Designing a minibinder against dephospho-CoA kinase

How can a small protein cover nonpolar side chains without stranding the charges and backbone groups around them, which give up water as a partner approaches? This is the problem posed by a site on dephospho-CoA kinase from Betaproteobacteria, where a strand and neighbouring helices present leucines and valines among aspartates, arginines and histidines.

Target sequence: MAAPAPLQGTSRCIGLTGGIGSGKSTVARLFETHFAIGLVDADAVSRRLTAAGGAAVPAIAARFGPAFVTADGAMDRARMRALVFADRSARQALEQLLHPLIFEAIDARVHALRAQGMRDVLLDIPLLVESPHWPARLQHIIVVDCPPAVQLARVVQRSALPAQQVQAIIASQASRTQRLRFADSVVANDAIDLATLATHVTALGQLLRLPVRAAVAPGA

Starting binder: RRRRRRRYLVVVQYKRADDDDGEWNEERFEFDDHERALRRYEFLFERLRDLAADDLLDGYNIIFVRL

Modelled complex:
């Protein structure tokens, strides 16, 4: 599979985002299943940067102290989670520390995928519209949309978090209206089954002219 | 990101519950204004959800896209 020449379009970085509980990761997997598109998972990049030997760990130790690094050299996730939940200034400091490292790592992965011939790369970015930097770097933004009541119900069902805590997380993110205003396209994902969601994803991918995966005989 | 005049498409597909032999229906709405297209998407999405909750639809899809 070779990178297409820019005959019907240039290589695209397509952002994928949605609020907590919207089903964004399921939609990302559906795009990857049905289309020949490179997938970059921003959460996976962040986890790698803060894992043992990760590029962010020395800076975390310098900024927050050695108590935030585990014995095996990873960021102490439980301790960091507790701090940033209770302290907005600490959350902002961690985000400012991580943002340039995440951007560099994602850029490197996009370059690698394009070198492997992927015309289009889907960037799965949970807080895309909240970022001052991501929207301007993307050629298209896909929003996974669902009503806030559906977001709440899904997260409460799956996470054992109290409803009040989930509502606070939803309130801390961009509103549905704000998110939709950034959208170049939208995948609706309310109380529907996976097959129906796959139909939405397939229809949208065809409208975006995403490259189709080569057919796989069994179990495509 | 390019800032020129764009076309926006809202596509609605649905299957009526009272039409066992019927095909899926499709309606397309085209706009030259992003906010108007999104308001139509939001209105139609809630309409489809309401009809489905009342068991009047066997299924539906709705898509918004900038062309």
């Amino acid at each position: 599979m070779a990178a297409p020449a820019p005959l019907q379009g240039t290589s695209r970085c397509i952002g994928l985002t949605g609020g907590i509980g919207s089903g964004k990761s399921t939609v990302a997997r559906l795009f990857e299943t049905h289309f020949a598109i490179g997938l970059v998972d921003a959460d996976a990049v962040s986890r790698r940067l803060t894992a043992a030997g990760g590029a962010a760990v020395p800076a975390i130790a310098a900024r927050f102290g050695p108590a935030f690094v585990t014995a095996d050299g990873a960021m102490d996730r439980a301790r960091m989670r507790a701090l940033v939940f209770a302290d907005r200034s600490a959350r902002q400091a961690l985000e400012q520390l991580l943002h340039p490292l995440i951007f560099e790592a994602i850029d490197a992965r996009v370059h690698a995928l394009r070198a492997q011939g992927m015309r289009d790369v889907l960037l799965d970015i949970p807080l895309l519209v909240e970022s001052p930097h991501w929207p301007a770097r993307l050629q298209h933004i896909i929003v996974v949309d669902c009503p806030p009541a559906v977001q709440l119900a899904r997260v409460v069902q799956r996470s054992a978090l109290p409803a009040q805590q989930v509502q606070a997380i939803i309130a801390s993110q961009a509103s549905r209206t704000q998110r939709l205003r950034f959208a170049d396209s939208v995948v609706a994902n309310d109380a529907i089954d996976l097959a129906t969601l796959a139909t939405h994803v397939t229809a949208l991918g065809q409208l975006l002219r995403l490259p189709v995966r080569a057919a796989v005989a069994p179990g495509a | 990101r390019r800032r020129r005049r764009r076309r926006y498409l809202v596509v609605v597909q649905y299957k009526r519950a009272d039409d066992d032999d019927g095909e899926w229906n499709e309606e397309r709405f085209e706009f030259d204004d992003h906010e108007r297209a999104l308001r139509r998407y939001e209105f139609l999405f809630e309409r489809l959800r309401d009809l489905a909750a009342d068991d009047l639809l066997d299924g539906y899809n709705i898509i918004f896209v900038r062309l």

The binder has 67 residues, so all higher numbers belong to the target. Its first helix lies against target L180, R181 and D190, while its third strand pairs with the target backbone at D184 and V186. Every structure and every change in binding described here is a prediction, and none has been measured. Each candidate is compared with the parent sequence, the best design at that point.

Candidate 1. Y41->L in the helix and I63->W in the strand together give far lower predicted affinity. In the parent sequence, Y41 hydrogen-bonds to target D145 and rests on V186, while I63 sits against A203 and L204. The candidate cannot be placed reliably on the target, so its contacts cannot tell us which substitution is responsible.

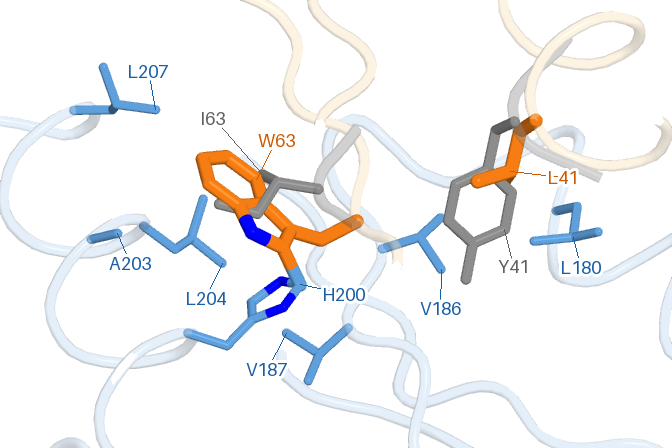
Binder substitutions Y41->L and I63->W near target L180, V186, A203 and L204, with old side chains in gray, new ones in orange and target residues in blue. Each close-up shows one of several predicted models, with close polar atoms joined by dashes; the description keeps to bonds found in a majority of the models.

Candidate 2. R66->M, at the end of the strand, leaves predicted affinity about the same. Methionine gives up the salt bridge to target D184 and the hydrogen bond to the Q139 backbone, but still touches D184 and pairs with its backbone. Binder V65 also gains contact with L207. The charge appears dispensable here, though the substitution is not kept.

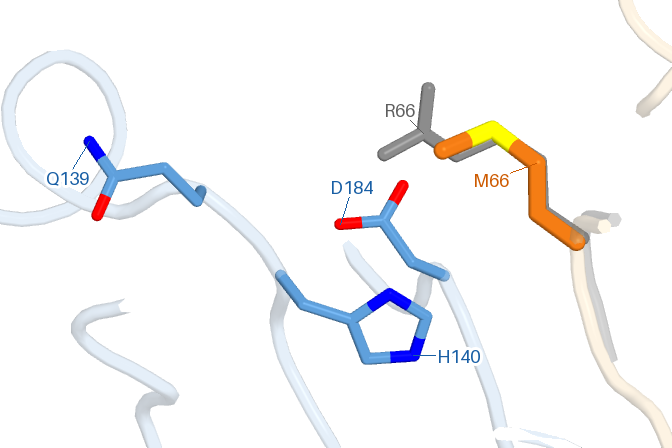
R66->M beside target Q139, H140 and D184.

Candidate 3. Y41->V is expected to hurt binding greatly, and no dependable bound arrangement emerges. Because this substitution stands alone, it shows that position 41 is sensitive. Valine is short, favors helices poorly and has no hydroxyl for target D145, any of which could contribute.

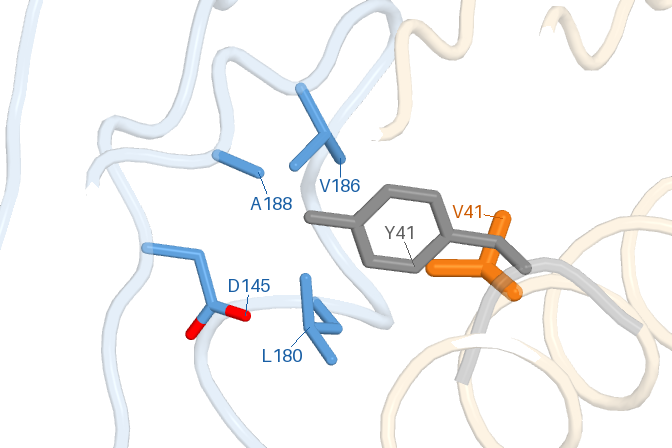
Y41->V with target D145, L180, V186 and A188.

Candidate 4. Y60->F, in the strand, comes out level in the prediction. Tyrosine bonds to target D190 through its side chain and to H200 through its backbone; phenylalanine only grazes these residues, I192 and T196. Elsewhere, binder E35 gains a salt bridge to R181 and V65 reaches L207. Either the lost bonds matter little or the gains offset them. The parent sequence stays.

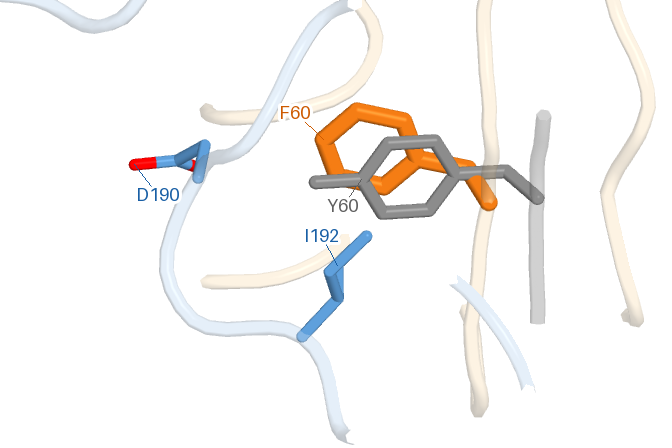
Y60->F near target D190 and I192.

Candidate 5. With Y41->M, predicted affinity is lower. Methionine lies against target L180 and V186 but loses the bond to D145. Binder E42 also leaves L180, while the I62 backbone gains a bond to H200. The penalty is milder than with valine, suggesting that a long, flexible side chain replaces some of the ring's nonpolar contact, though not its polar tip.

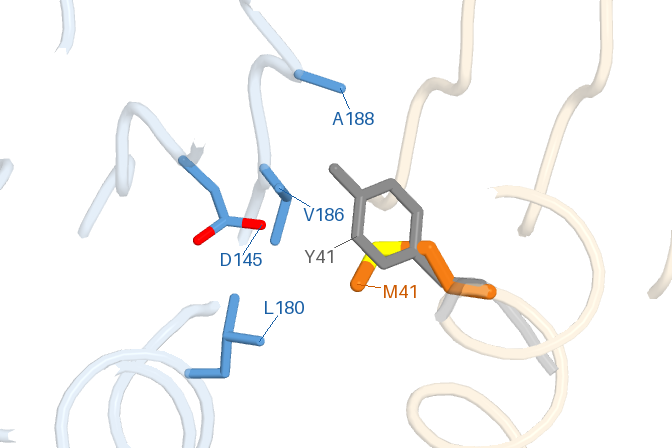
Y41->M among target D145, L180, V186 and A188.

Candidate 6. Y41->K with I62->Y comes out far behind in the prediction. The original I62, in the strand, only brushes target A188 and H200, whereas Y41 engages D145 and V186. The new complex is too uncertain to interpret. Losing Y41 could be explanation enough, but a cost from Y62 cannot be excluded.

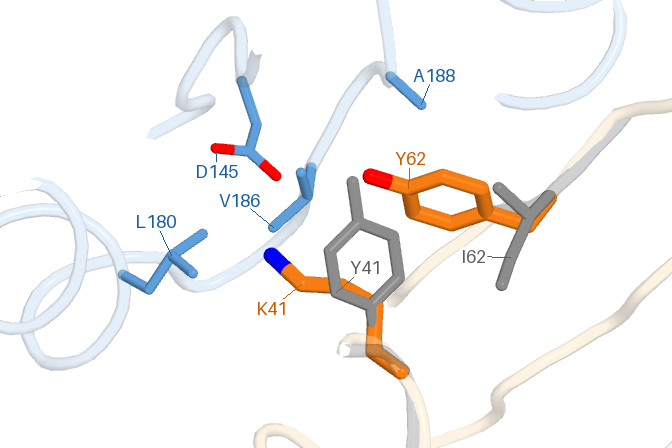
Y41->K and I62->Y, laid onto the pose of the parent sequence, with target D145, L180, V186 and A188.

Candidate 7. Combining Y41->I with F64->R in the strand lowers predicted affinity sharply. F64 originally covers target D184, S185 and V186 and pairs with the V186 backbone, so both substitutions remove rings that touch V186. Again the binder has no trustworthy placement, and the arginine's effect cannot be separated from the loss of Y41.

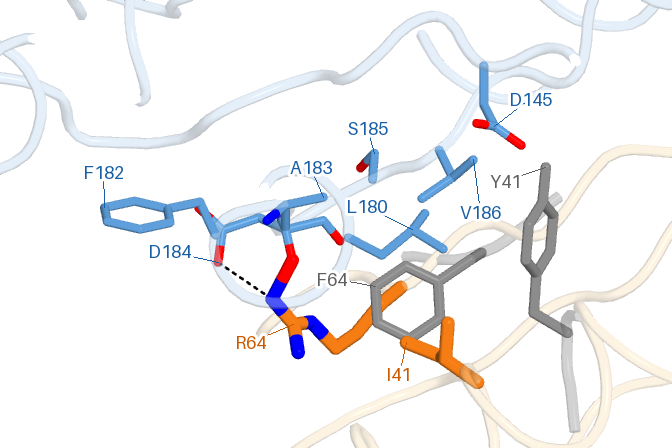
Y41->I and F64->R around target D145, L180, D184, S185 and V186.

Candidate 8. R1->D together with I63->Q is expected to hurt. Position 1, in the terminal loop, makes no lasting target contact in either form. Q63 hydrogen-bonds to the target H200 backbone but abandons isoleucine's contacts with A203 and L204. That exchange is the likelier cause, since an amide is poor cover for a nonpolar patch.

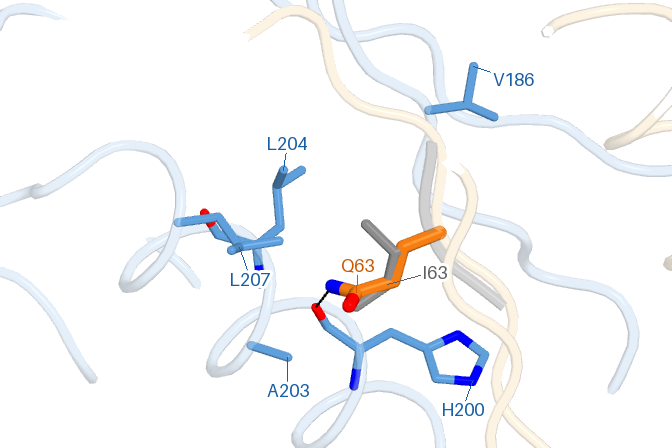
I63->Q near target H200, A203, L204 and L207.

Candidate 9. V65->F, in the strand, makes no appreciable difference to predicted affinity. The ring retains valine's contacts with target S185 and L204 and extends to H140, L207 and L208, while binder R66 loses its bond to the Q139 backbone. There seems to be room here, but touching more surface need not bring a net benefit. V65 stays.

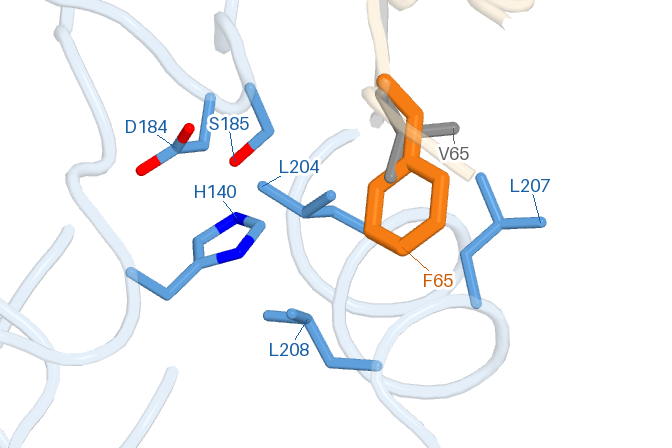
V65->F with target H140, S185, L204, L207 and L208.

Candidate 10. F45->R in the helix, paired with V65->K, falls behind in the prediction. F45 lies against target A188 and D190. Arginine keeps the A188 contact, forms salt bridges with D145 and D190 and bonds to the D145 backbone, but approaches the positive R176. Binder E42 trades L180 for a salt bridge to R176, close to the negative D145, and Y41 loses its bond to D145. Meanwhile K65 touches L207 and L208 instead of S185 and L204. Repulsion, disrupted contacts and a charge beside leucines may together outweigh the new salt bridges.

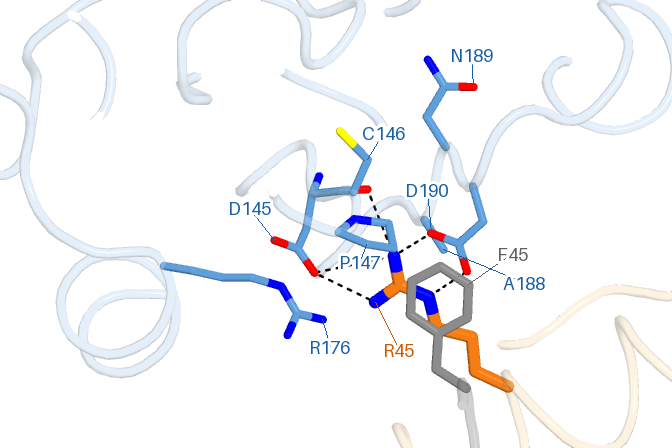
F45->R among target D145, R176, A188 and D190.

Candidate 11. For I63->F with V65->L, predicted affinity is lower. F63 touches target L207 in place of A203 and L204, and L65 keeps S185 but exchanges L204 for L207 and L208. Binder R66 loses its bond to Q139, although E35 gains a salt bridge to R181. Both side chains remain nonpolar yet both leave L204, which suggests that shape matters as well as hydrophobicity.

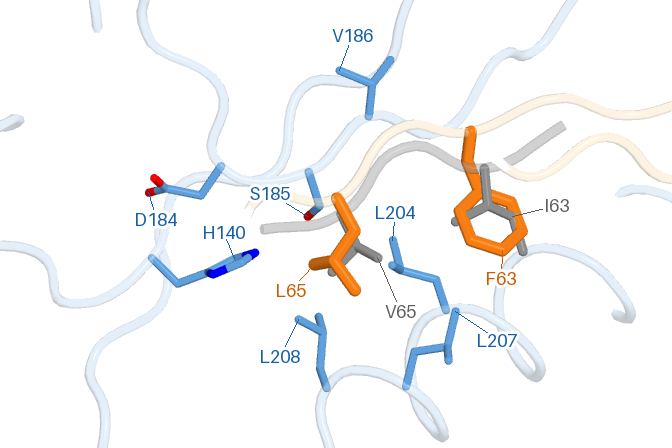
I63->F and V65->L near target S185, L204, L207 and L208.

Candidate 12. H34->V in the helix and Y60->Q are jointly expected to hurt. H34 leans on target R181 and bonds to the A183 backbone, whereas valine makes no persistent contact. Q60 keeps the backbone bond to H200 but loses D190. New contacts from binder E35 and L38 to R181 do not make up the difference. Since candidate 4 tolerates losing the D190 bond, H34 is the more probable source of the penalty.

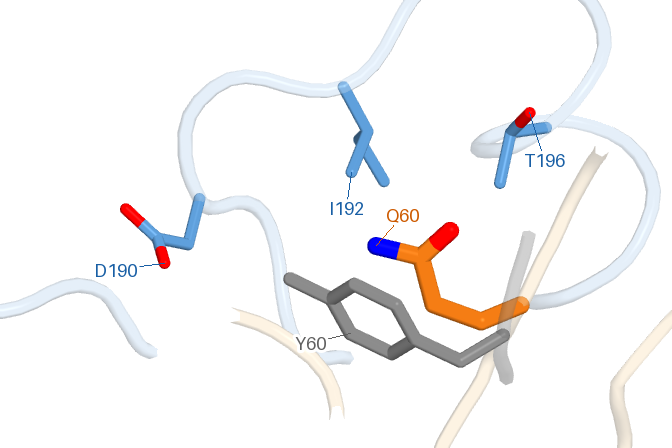
Y60->Q beside target D190, I192 and T196.

Candidate 13. F64->L comes out ahead in the prediction. Leucine preserves the backbone pairing and side-chain contact with target V186 while releasing D184 and S185. Binder I62 now pairs with the A188 backbone, Y41 settles against D145, and V65 shifts from S185 to L207. The smaller side chain may let the strands pair over a longer stretch. This candidate becomes the parent sequence.

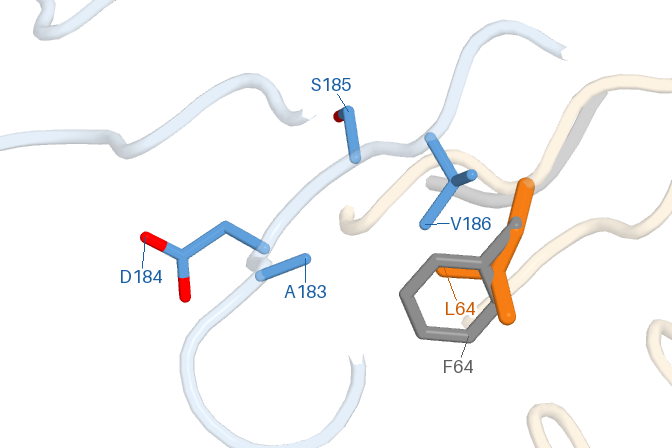
F64->L alongside target A183, D184, S185 and V186.

Candidate 14. Y60->H with its strand neighbour N61->G is expected to help. In the parent sequence, Y60 bonds to target D190, and the N61 side chain touches and bonds to H200. Afterwards, both positions bond to H200 through their backbones, and the binder R66 backbone gains a bond to S185. Glycine's flexibility may ease this fit, but neither substitution is tested alone. Both are carried forward.

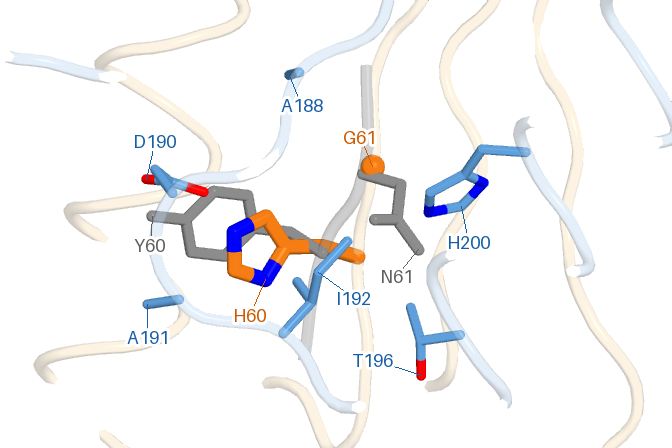
Y60->H and N61->G near target D190, I192, T196 and H200.

Candidate 15. L9->F in the first strand, combined with F45->Y, gives lower predicted affinity. L9 touches target L207, but F9 finds no stable partner on the target. Y45 retains the ring's current contacts with P147, R176, A188 and D190 and adds a hydrogen bond to D190, while binder R66 loses its bond to S185. The cost could lie in the lost contacts or in stripping water from the new hydroxyl. Neither substitution is kept.

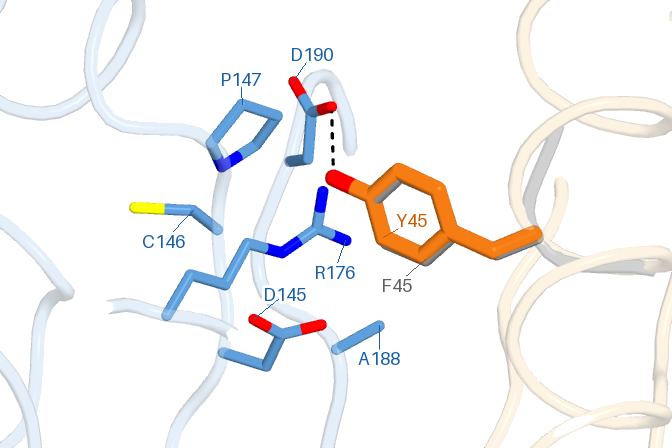
F45->Y with target P147, R176, A188 and D190.

The best design overall is candidate 14, which carries F64->L, Y60->H and N61->G. Its predicted affinity is far higher than that of the starting binder, and its interface is modelled with confidence.

Final binder: RRRRRRRYLVVVQYKRADDDDGEWNEERFEFDDHERALRRYEFLFERLRDLAADDLLDGHGIILVRL

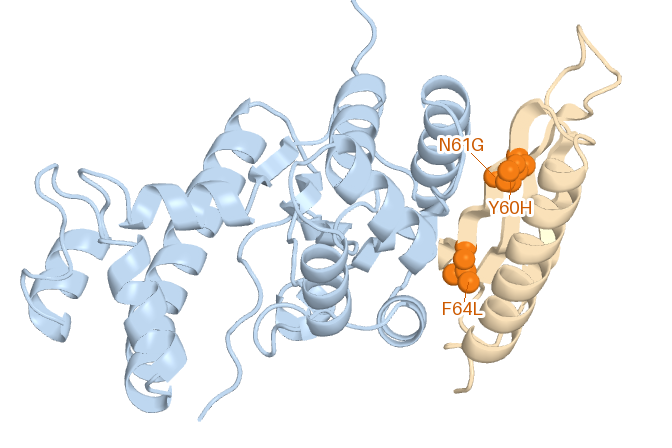
The whole final complex, with the target in pale blue, the binder in pale orange and side chains that differ from the start as orange spheres.

What does this target want from a binder? The predictions favor a strand whose backbone at positions 62, 64 and 66 pairs with target A188, V186 and D184. Leucine is preferred to phenylalanine at 64, and H60 with G61 suits the stretch beside target H200. Isoleucine at 63 covers A203 and L204; every candidate with an aromatic or polar replacement falls behind, though each also carries another substitution. Position 65 accepts valine or phenylalanine against the target's leucines, and position 66 accepts arginine or methionine.

On the binder helix, the clearest preference is tyrosine at 41, with a ring for target L180 and V186 and a hydroxyl for D145. Less direct evidence supports keeping H34 and F45, as well as L9 in the first strand. The predictions argue against replacing Y41, against adding charge beside target R176 or the leucine patch, and against assuming that extra bulk or another hydrogen bond will improve the fit.